# Mutating an antibody against a DUF3237 family protein

The target is a DUF3237 family protein from Phenylobacterium.

Target sequence: MDNLTTEFAFEALVSIDVATKIGDTALGKRRFIGITGGTFKGPRIEGEVIPGGADWQTVRADGVTVIDAIYALKTTDGAVIAVRNLGLVSPRRMAAAMSAPAPPSTRPRGRTTG

Starting antibody Fv (heavy chain H: and light chain L:, each numbered sequentially): VH: QVQLVQSGAEVKKPGSSVKVSCKASGGSVSNFVISWVRQAPGQGLEWMGWIIHAEGTINYAQKFQGRVIITADESSNTAYMELNSLKSEDTAVYYCAKIMILYDISSPPITYTALGIWGQGTMVTVSS VL: DIVLTQTPLSLPVSLGDQASISCRSSQSLVDSDGDNLLHWYLQKPGQSPKLLIYKASDRFSGVPDRFSGSGSGTDFTLKISRVEAEDLGVYFCSQTLHLGPLTFGAGTKLELK

Structure prediction before any mutation:
Amino acid sequence: MDNLTTEFAFEALVSIDVATKIGDTALGKRRFIGITGGTFKGPRIEGEVIPGGADWQTVRADGVTVIDAIYALKTTDGAVIAVRNLGLVSPRRMAAAMSAPAPPSTRPRGRTTG
Amino acid sequence: QVQLVQSGAEVKKPGSSVKVSCKASGGSVSNFVISWVRQAPGQGLEWMGWIIHAEGTINYAQKFQGRVIITADESSNTAYMELNSLKSEDTAVYYCAKIMILYDISSPPITYTALGIWGQGTMVTVSS
Amino acid sequence: DIVLTQTPLSLPVSLGDQASISCRSSQSLVDSDGDNLLHWYLQKPGQSPKLLIYKASDRFSGVPDRFSGSGSGTDFTLKISRVEAEDLGVYFCSQTLHLGPLTFGAGTKLELK
């Protein structure tokens, strides 16, 4: 039996540049999208998207886009959060997955959780 | 920070051409949507065209079709607008500007929105 | 091309007044995601236009909260709750629907009475 549960942590509206096409692969069409900023807001945290991340995408032959976005957030109180957002995009809406907190020895200084 | 810095003012004769440059910093011009907009003295804003160099796509306003050439050069990180067969009514300040692109990860289509970053403008005067 | 009609073309104010500027589109500016692709700019004398509001109601970074945008479809409004001297200049609406031909309203000059 699968006990996995999820809860809404935040929604990010990122500013981006035009995708860089990499080419066709066995998995589909590869491209990446540079993340240049943005904002995020959730019930317990909010703030800004730090420029410099990217969304590495694969567009599969069946039309599904695989999302693999790696970026960082800065909360309004100055904490920095690393994010890896893995997902699938189809005719239906998808939910973003949030990275698990790092072990304490690797945790950025000032990092908080709500 | 992305910045767009344009070439200096020009004085041209009717029938000639002008090529205005727009040098980008803080990102790659190839991955920008660069729009060109002009403003005649005391008048409003008039869109001329845009380029997405990374996608190989260009769109010209119908009014300028056949007279305008919009390009970008990745090695110099510079976009260009060339306007040919100049007339006195082409006297204007010419702006390059970057379209702001938004991506909501929970709602995956990208959205082209506003001209978020503008160059300082280039005055082109066409007179006999 | 989508025509944007701004009213008024000139708006005399005293400092501290509320100001309201209208932009009406010849067709709906709602994209397939439900976003209204109508944007507002301020151009001060001798300067490039500066983005104020995008997607009808979202304030651009650094824009004071006395600026607010509203409306949907074809009818849009920019409001300034308390006009300050730095707010004087020409306001333009603009649309980017489907990244087609971009168009601008004719402008509204906000000026002291």

All structures and binding effects here are inferred by computation, not observed in an experiment.

## Step 1

Q: What comes of L to I at position H:102 together with D to L at position H:104?

A: Predicted affinity is about the same, so the starting design remains the running best. In the CDR-H3 loop, either residue at H:102 rests against target L13 and S15. H:D104 sits near the similarly negative target E11, whereas H:L104 meets target L13 in a shifted pose. That looks chemically favorable, yet the pair brings no net gain.

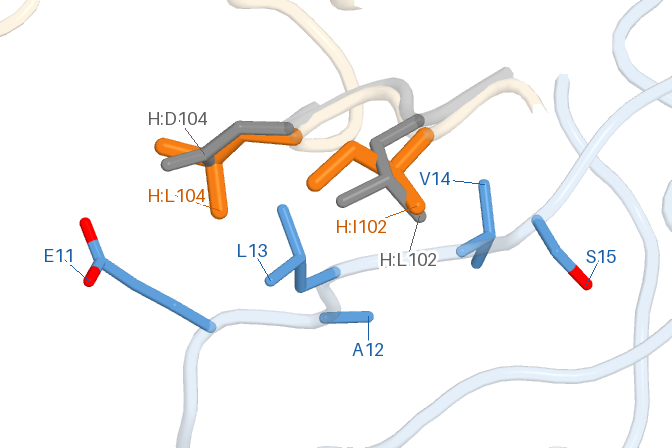
L to I at H:102 and D to L at H:104 beside target E11, L13 and S15, with old side chains gray, new ones orange and target residues blue. In every panel, a dashed line is a polar contact in that particular model; a bond that most other predictions lack is treated as absent in the text.

## Step 2

Q: How does the design fare with N to F at position H:31 and K to H at position H:98?

A: It is a far poorer predicted binder, with no reliable pose. In the running best, H:N31 in CDR-H1 hydrogen-bonds to target T20 and the backbone of target V18, while H:K98 forms a salt bridge with target D17. Phenylalanine's side chain cannot make such hydrogen bonds and histidine is mostly uncharged, so either mutation could be responsible.

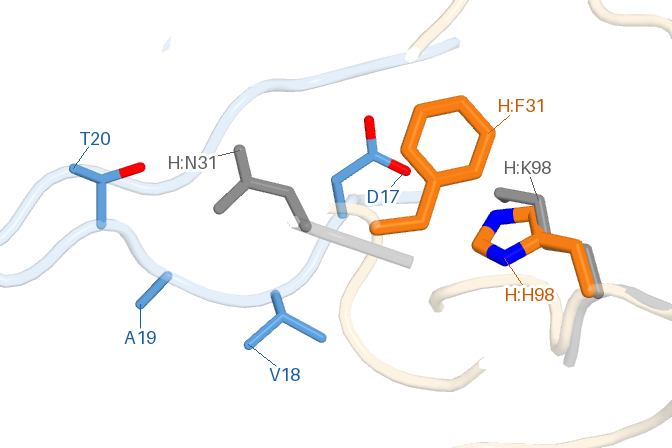
N to F at H:31 and K to H at H:98, laid onto the earlier pose near target D17, V18 and T20.

## Step 3

Q: What does D to S at position H:104 do alone?

A: It is predicted to stabilize the complex, and this variant becomes the running best. The pose shifts, and the small, neutral serine just brushes target A12 and L13. Relief of repulsion from target E11 is a plausible reason. Step 1 also removes that charge without a gain, so the replacement residue or its companion mutation probably matters too.

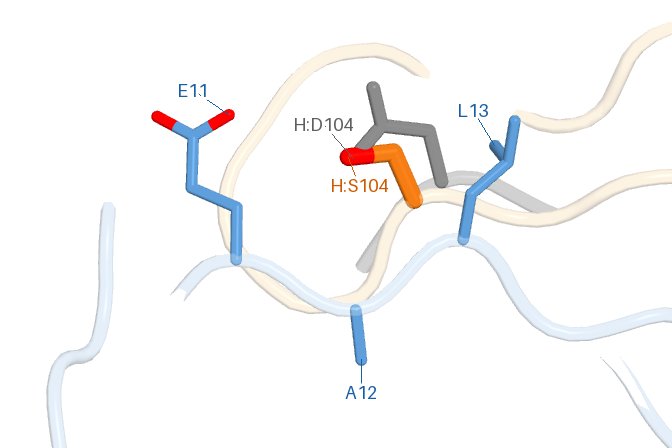
D to S at H:104 beside target E11, A12 and L13.

## Step 4

Q: What follows from L to P at position H:102 and Y to F at position H:103?

A: Predicted affinity is much lower, and no dependable pose emerges. Beforehand, H:L102 touches target L13 and S15, while H:Y103 pairs with the backbone of target V14 and hydrogen-bonds to target D55. Proline may distort this strand-like stretch, and phenylalanine lacks tyrosine's hydroxyl. Their effects cannot be separated.

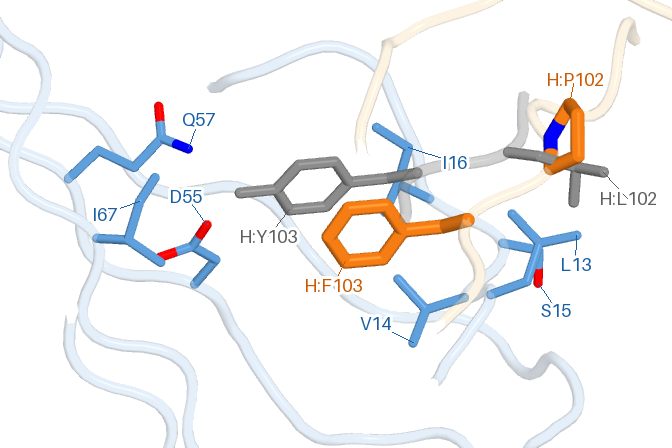
L to P at H:102 and Y to F at H:103, laid onto the earlier pose near target L13 through I16 and D55.

## Step 5

Q: What about F to H at position H:32 with S to N at position H:106?

A: The variant is expected to be a much weaker binder and cannot be placed with confidence. In the running best, H:F32 lies against target D17, while H:S106 has no consistent partner. That makes the more polar ring at H:32 a suspect, though an effect of asparagine on CDR-H3 remains possible.

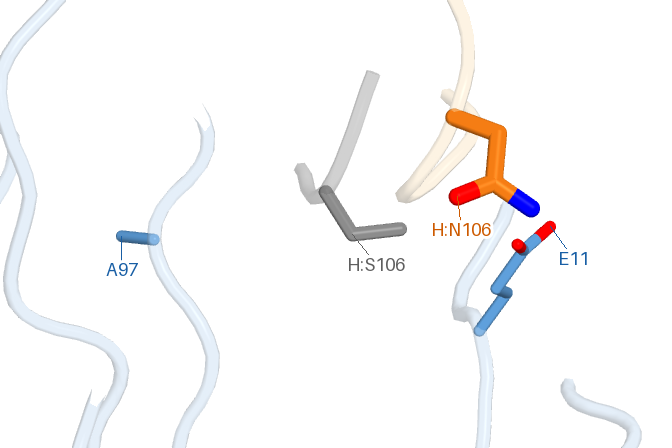
S to N at H:106, laid onto the earlier pose near target E11 and A97.

## Step 6

Q: How do L to A at position H:102 and S to I at position H:104 play out?

A: The pair underperforms in silico. Alanine only grazes target L13 and V14, giving up leucine's fit against target L13 and S15. H:I104 sets a hydrophobic group against charged target E11. Either could be costly. Elsewhere, H:I101 gains contact with target V18, and H:N31 loses a hydrogen bond to the backbone of target A19.

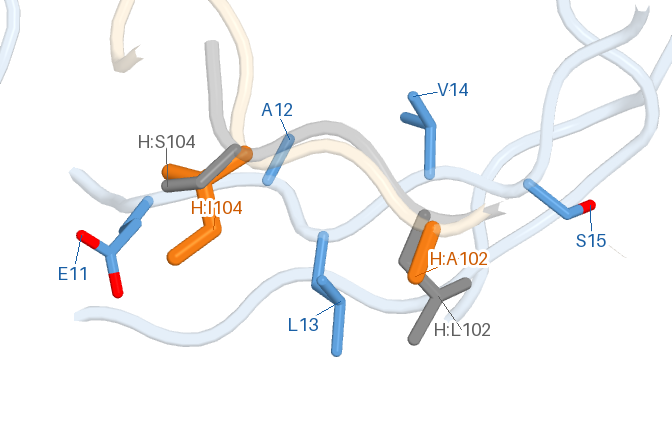
L to A at H:102 and S to I at H:104 along target E11 through S15.

## Step 7

Q: What is the effect of I to R at position H:110?

A: The mutation is predicted to destabilize the complex. Like isoleucine, arginine reaches target I16 from CDR-H3, but it brings a positive charge close to target R31. H:Y103 also stops nestling against target D55. Charge repulsion is a likely contributor.

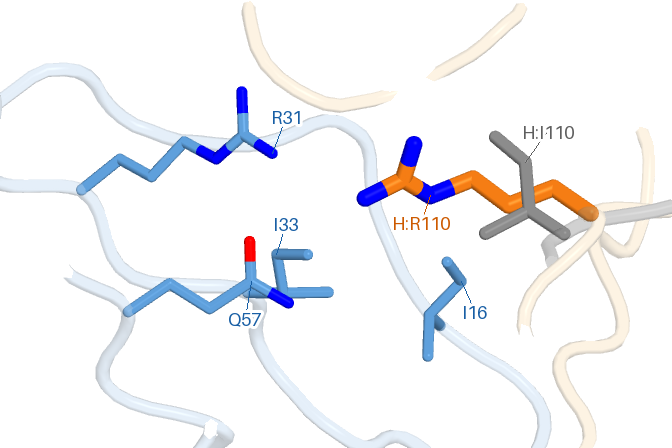
I to R at H:110 near target I16 and R31.

## Step 8

Q: What happens with I to Y at position H:52 and P to V at position H:108?

A: The result is a far poorer predicted binder whose pose is uncertain. Before the change, H:I52 in CDR-H2 makes hydrophobic contact with target V18, and H:P108 has no persistent partner. Tyrosine may be too bulky, or losing proline may loosen CDR-H3.

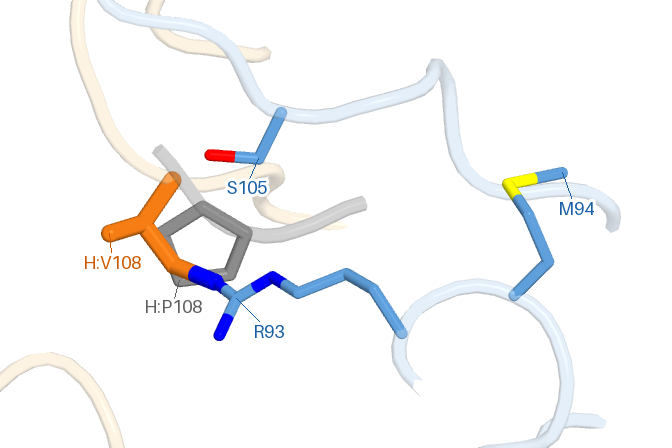
P to V at H:108 with target R93, M94 and S105.

## Step 9

Q: Where do I to Q at position H:101 and L to I at position H:102 lead?

A: The variant underperforms badly in silico and finds no convincing pose. H:I101 ordinarily holds target I16 through both backbone hydrogen bonding and hydrophobic packing, while H:L102 covers target L13 and S15. Since H:I102 appears tolerated in step 1, the polar glutamine is the likelier cause, although it is not tested alone.

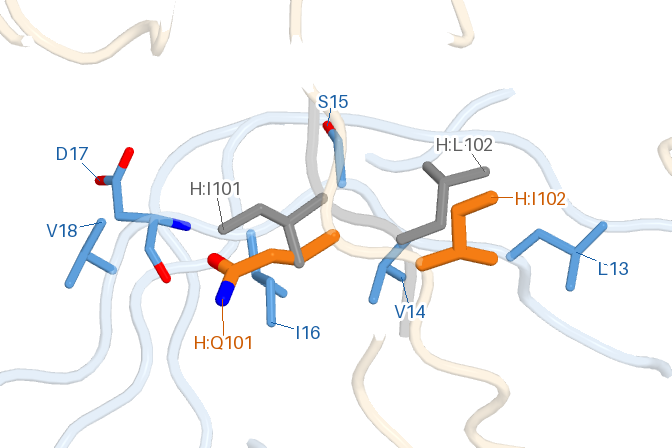
I to Q at H:101 and L to I at H:102 along target L13 through V18.

## Step 10

Q: What comes of M to L at position H:100 and Y to M at position H:103?

A: This design is expected to be a stronger binder and becomes the running best, retaining H:S104. Either residue at H:100 only skims target S15. H:M103 keeps the backbone bond to target V14 and the packing with target V14 and I16, but gives up tyrosine's contacts with target D55.

As the pose shifts, H:I105 gains contact with target A12, and H:N31 loses its bond to the backbone of target A19. Flexible methionine may let the loop settle more comfortably, but neither mutation can claim the credit alone.

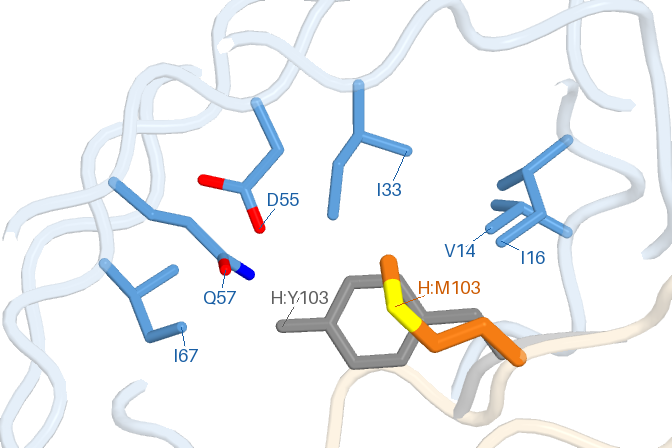
Y to M at H:103 near target V14, I16 and D55.

## Step 11

Q: How does the design respond to F to K at position H:32 and S to T at position H:107?

A: Predicted affinity is lower. Lysine replaces the ring's contact with target D17 by a salt bridge, while threonine loses the hydrogen bond from H:S107 to target R93. The pose shifts, and H:N31 trades a hydrogen bond to the backbone of target V18 for packing against that residue. A new salt bridge need not repay the changes around it.

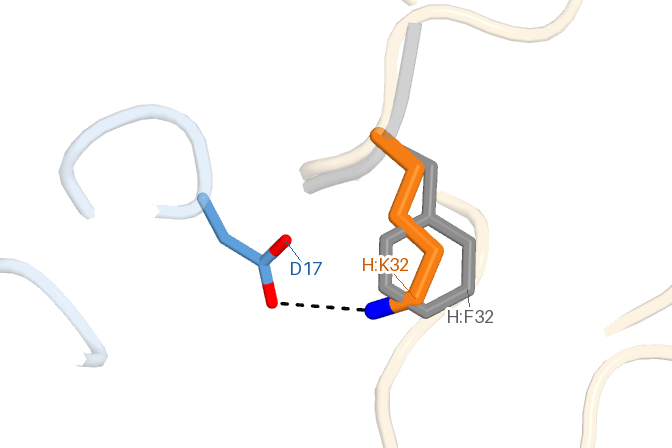
F to K at H:32 beside target D17, with the old binder laid onto the new pose.

## Step 12

Q: What about M to F at position H:103 with S to M at position H:106?

A: Together they are predicted to destabilize the complex greatly. Phenylalanine retains methionine's contacts with target V14 and I16. H:106 swaps a faint touch on target E11 for one on target A97, and H:I101 gains contact with target D17. These contacts do not explain so large a drop.

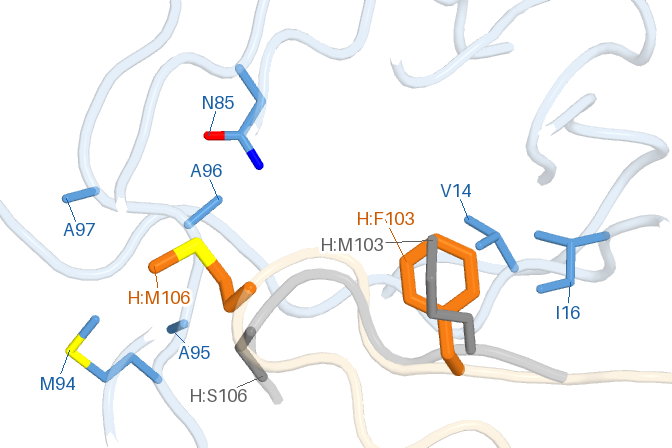
M to F at H:103 and S to M at H:106 with target V14, I16 and A97.

## Step 13

Q: What follows from F to P at position H:32 and E to D at position H:55?

A: A much weaker binder is expected, and it adopts a different pose. Proline scarcely reaches target D17, where phenylalanine rests, and the shorter aspartate in CDR-H2 loses glutamate's contact with target V18. Reduced reach at both sites may matter, as may proline's constraint on the CDR-H1 backbone.

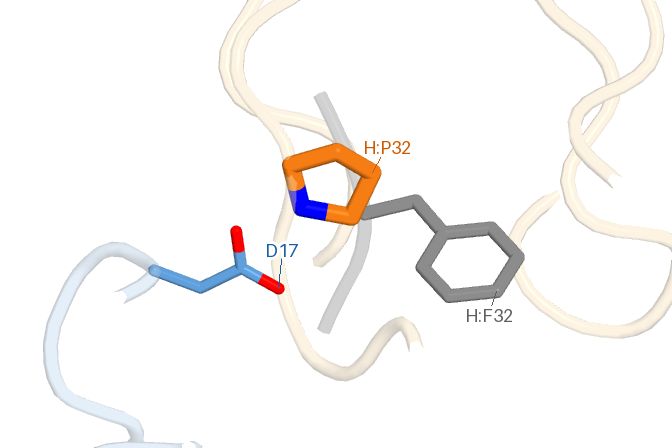
F to P at H:32 beside target D17.

## Step 14

Q: How do M to L at position H:103 and S to G at position H:104 fare?

A: They make a far poorer predicted binder. In a shifted pose, leucine keeps the backbone bond to target V14 and the contact with target I16, but no longer fits against target V14. Glycine grazes only target A12, where serine brushes target E11 through L13. Leucine's branched shape or glycine's flexibility could unsettle the loop.

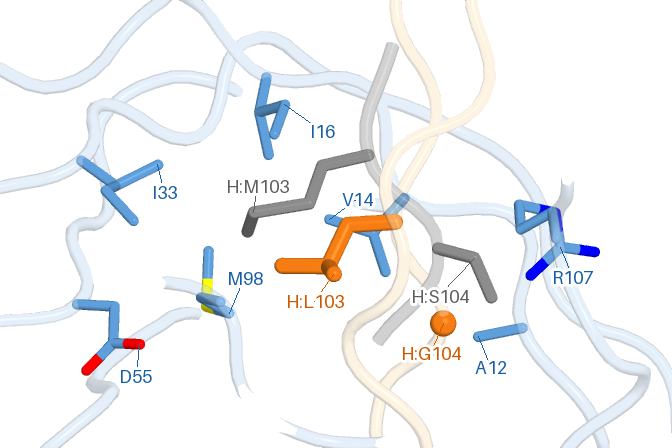
M to L at H:103 and S to G at H:104 near target A12, V14 and I16.

## Step 15

Q: What does T to K at position H:57 do?

A: Predicted affinity is essentially unchanged, and the running best stays. The pose shifts, but neither residue at this CDR-H2 site engages the target consistently, which probably leaves the added charge without a partner.

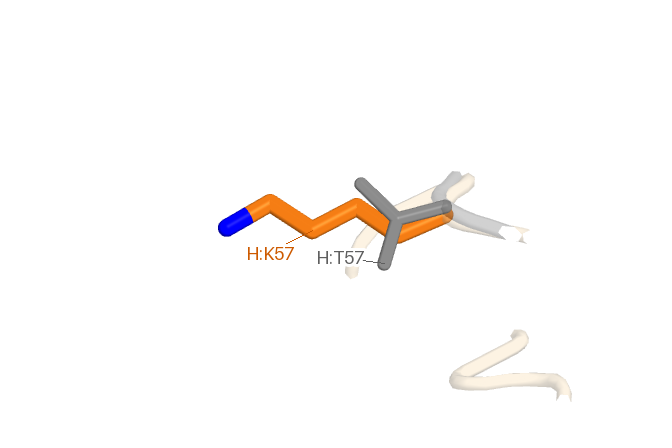
T to K at H:57, with no target residue close enough to draw.

## Step 16

Q: And G to D at position H:56?

A: The variant performs about the same in silico and is not carried forward. Again the pose shifts, with no lasting target contact at this site before or after. This part of CDR-H2 seems to have room for a charged side chain.

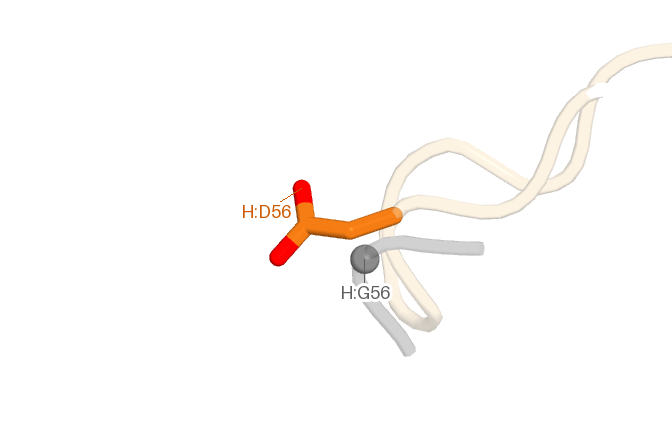
G to D at H:56, with no target residue near enough to show.

## Step 17

Q: What happens with I to L at position H:105 and S to T at position H:107?

A: The design is a comparable predicted binder, so the running best stands. Leucine preserves the backbone bond to target A12 and the contacts with target V14 and Y71, while trading packing on target A12 for target A69. Threonine loses the bond to target R93, and H:M103 reaches target I33 as the pose shifts. These changes may be minor or may cancel out.

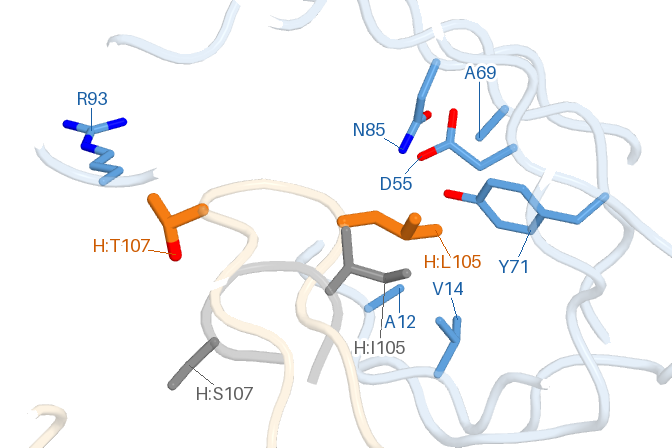
I to L at H:105 and S to T at H:107 near target A12, V14, A69, Y71 and R93.

## The final design

The best design overall comes from step 10. It carries M to L at position H:100, Y to M at position H:103 and D to S at position H:104. It is a better predicted binder than the start, and its interface is modelled with moderate confidence.

Final sequence: VH: QVQLVQSGAEVKKPGSSVKVSCKASGGSVSNFVISWVRQAPGQGLEWMGWIIHAEGTINYAQKFQGRVIITADESSNTAYMELNSLKSEDTAVYYCAKILILMSISSPPITYTALGIWGQGTMVTVSS VL: DIVLTQTPLSLPVSLGDQASISCRSSQSLVDSDGDNLLHWYLQKPGQSPKLLIYKASDRFSGVPDRFSGSGSGTDFTLKISRVEAEDLGVYFCSQTLHLGPLTFGAGTKLELK

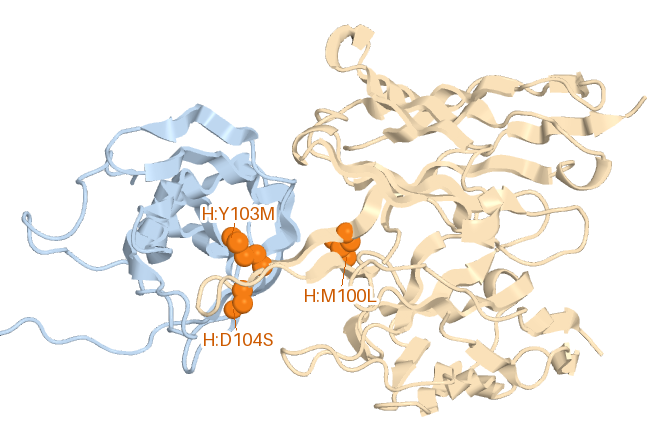
The final complex, with the target pale blue, the binder pale orange and side chains that differ from the start as orange spheres.

## What this target wants from a binder

The predictions favor a CDR-H3 that runs along the target strand from E11 to I16, with H:I101, H:M103 and H:I105 making backbone hydrogen bonds to target I16, V14 and A12, respectively. These positions, along with H:L102 and H:I110, suit hydrophobic side chains. Shape seems to matter at H:103, where methionine accompanies a gain and phenylalanine and leucine accompany large losses, always alongside another mutation. At H:104, small, neutral serine is favored over aspartate.

Around target D17 through T20, the predictions favor keeping the hydrogen-bonding H:N31, aromatic H:F32 and positive H:K98, with H:I52 and H:E55 against target V18. That evidence also comes from paired mutations. H:P108 meets target V89, and H:S107 bonds to target R93, though that bond may be dispensable. H:56 and H:57 tolerate the charges tried.

The clearest thing to avoid is like charge near target E11 or R31. More tentatively, the predictions disfavor proline at H:32 or H:102, a polar residue at H:101, and shortening side chains that already reach the target.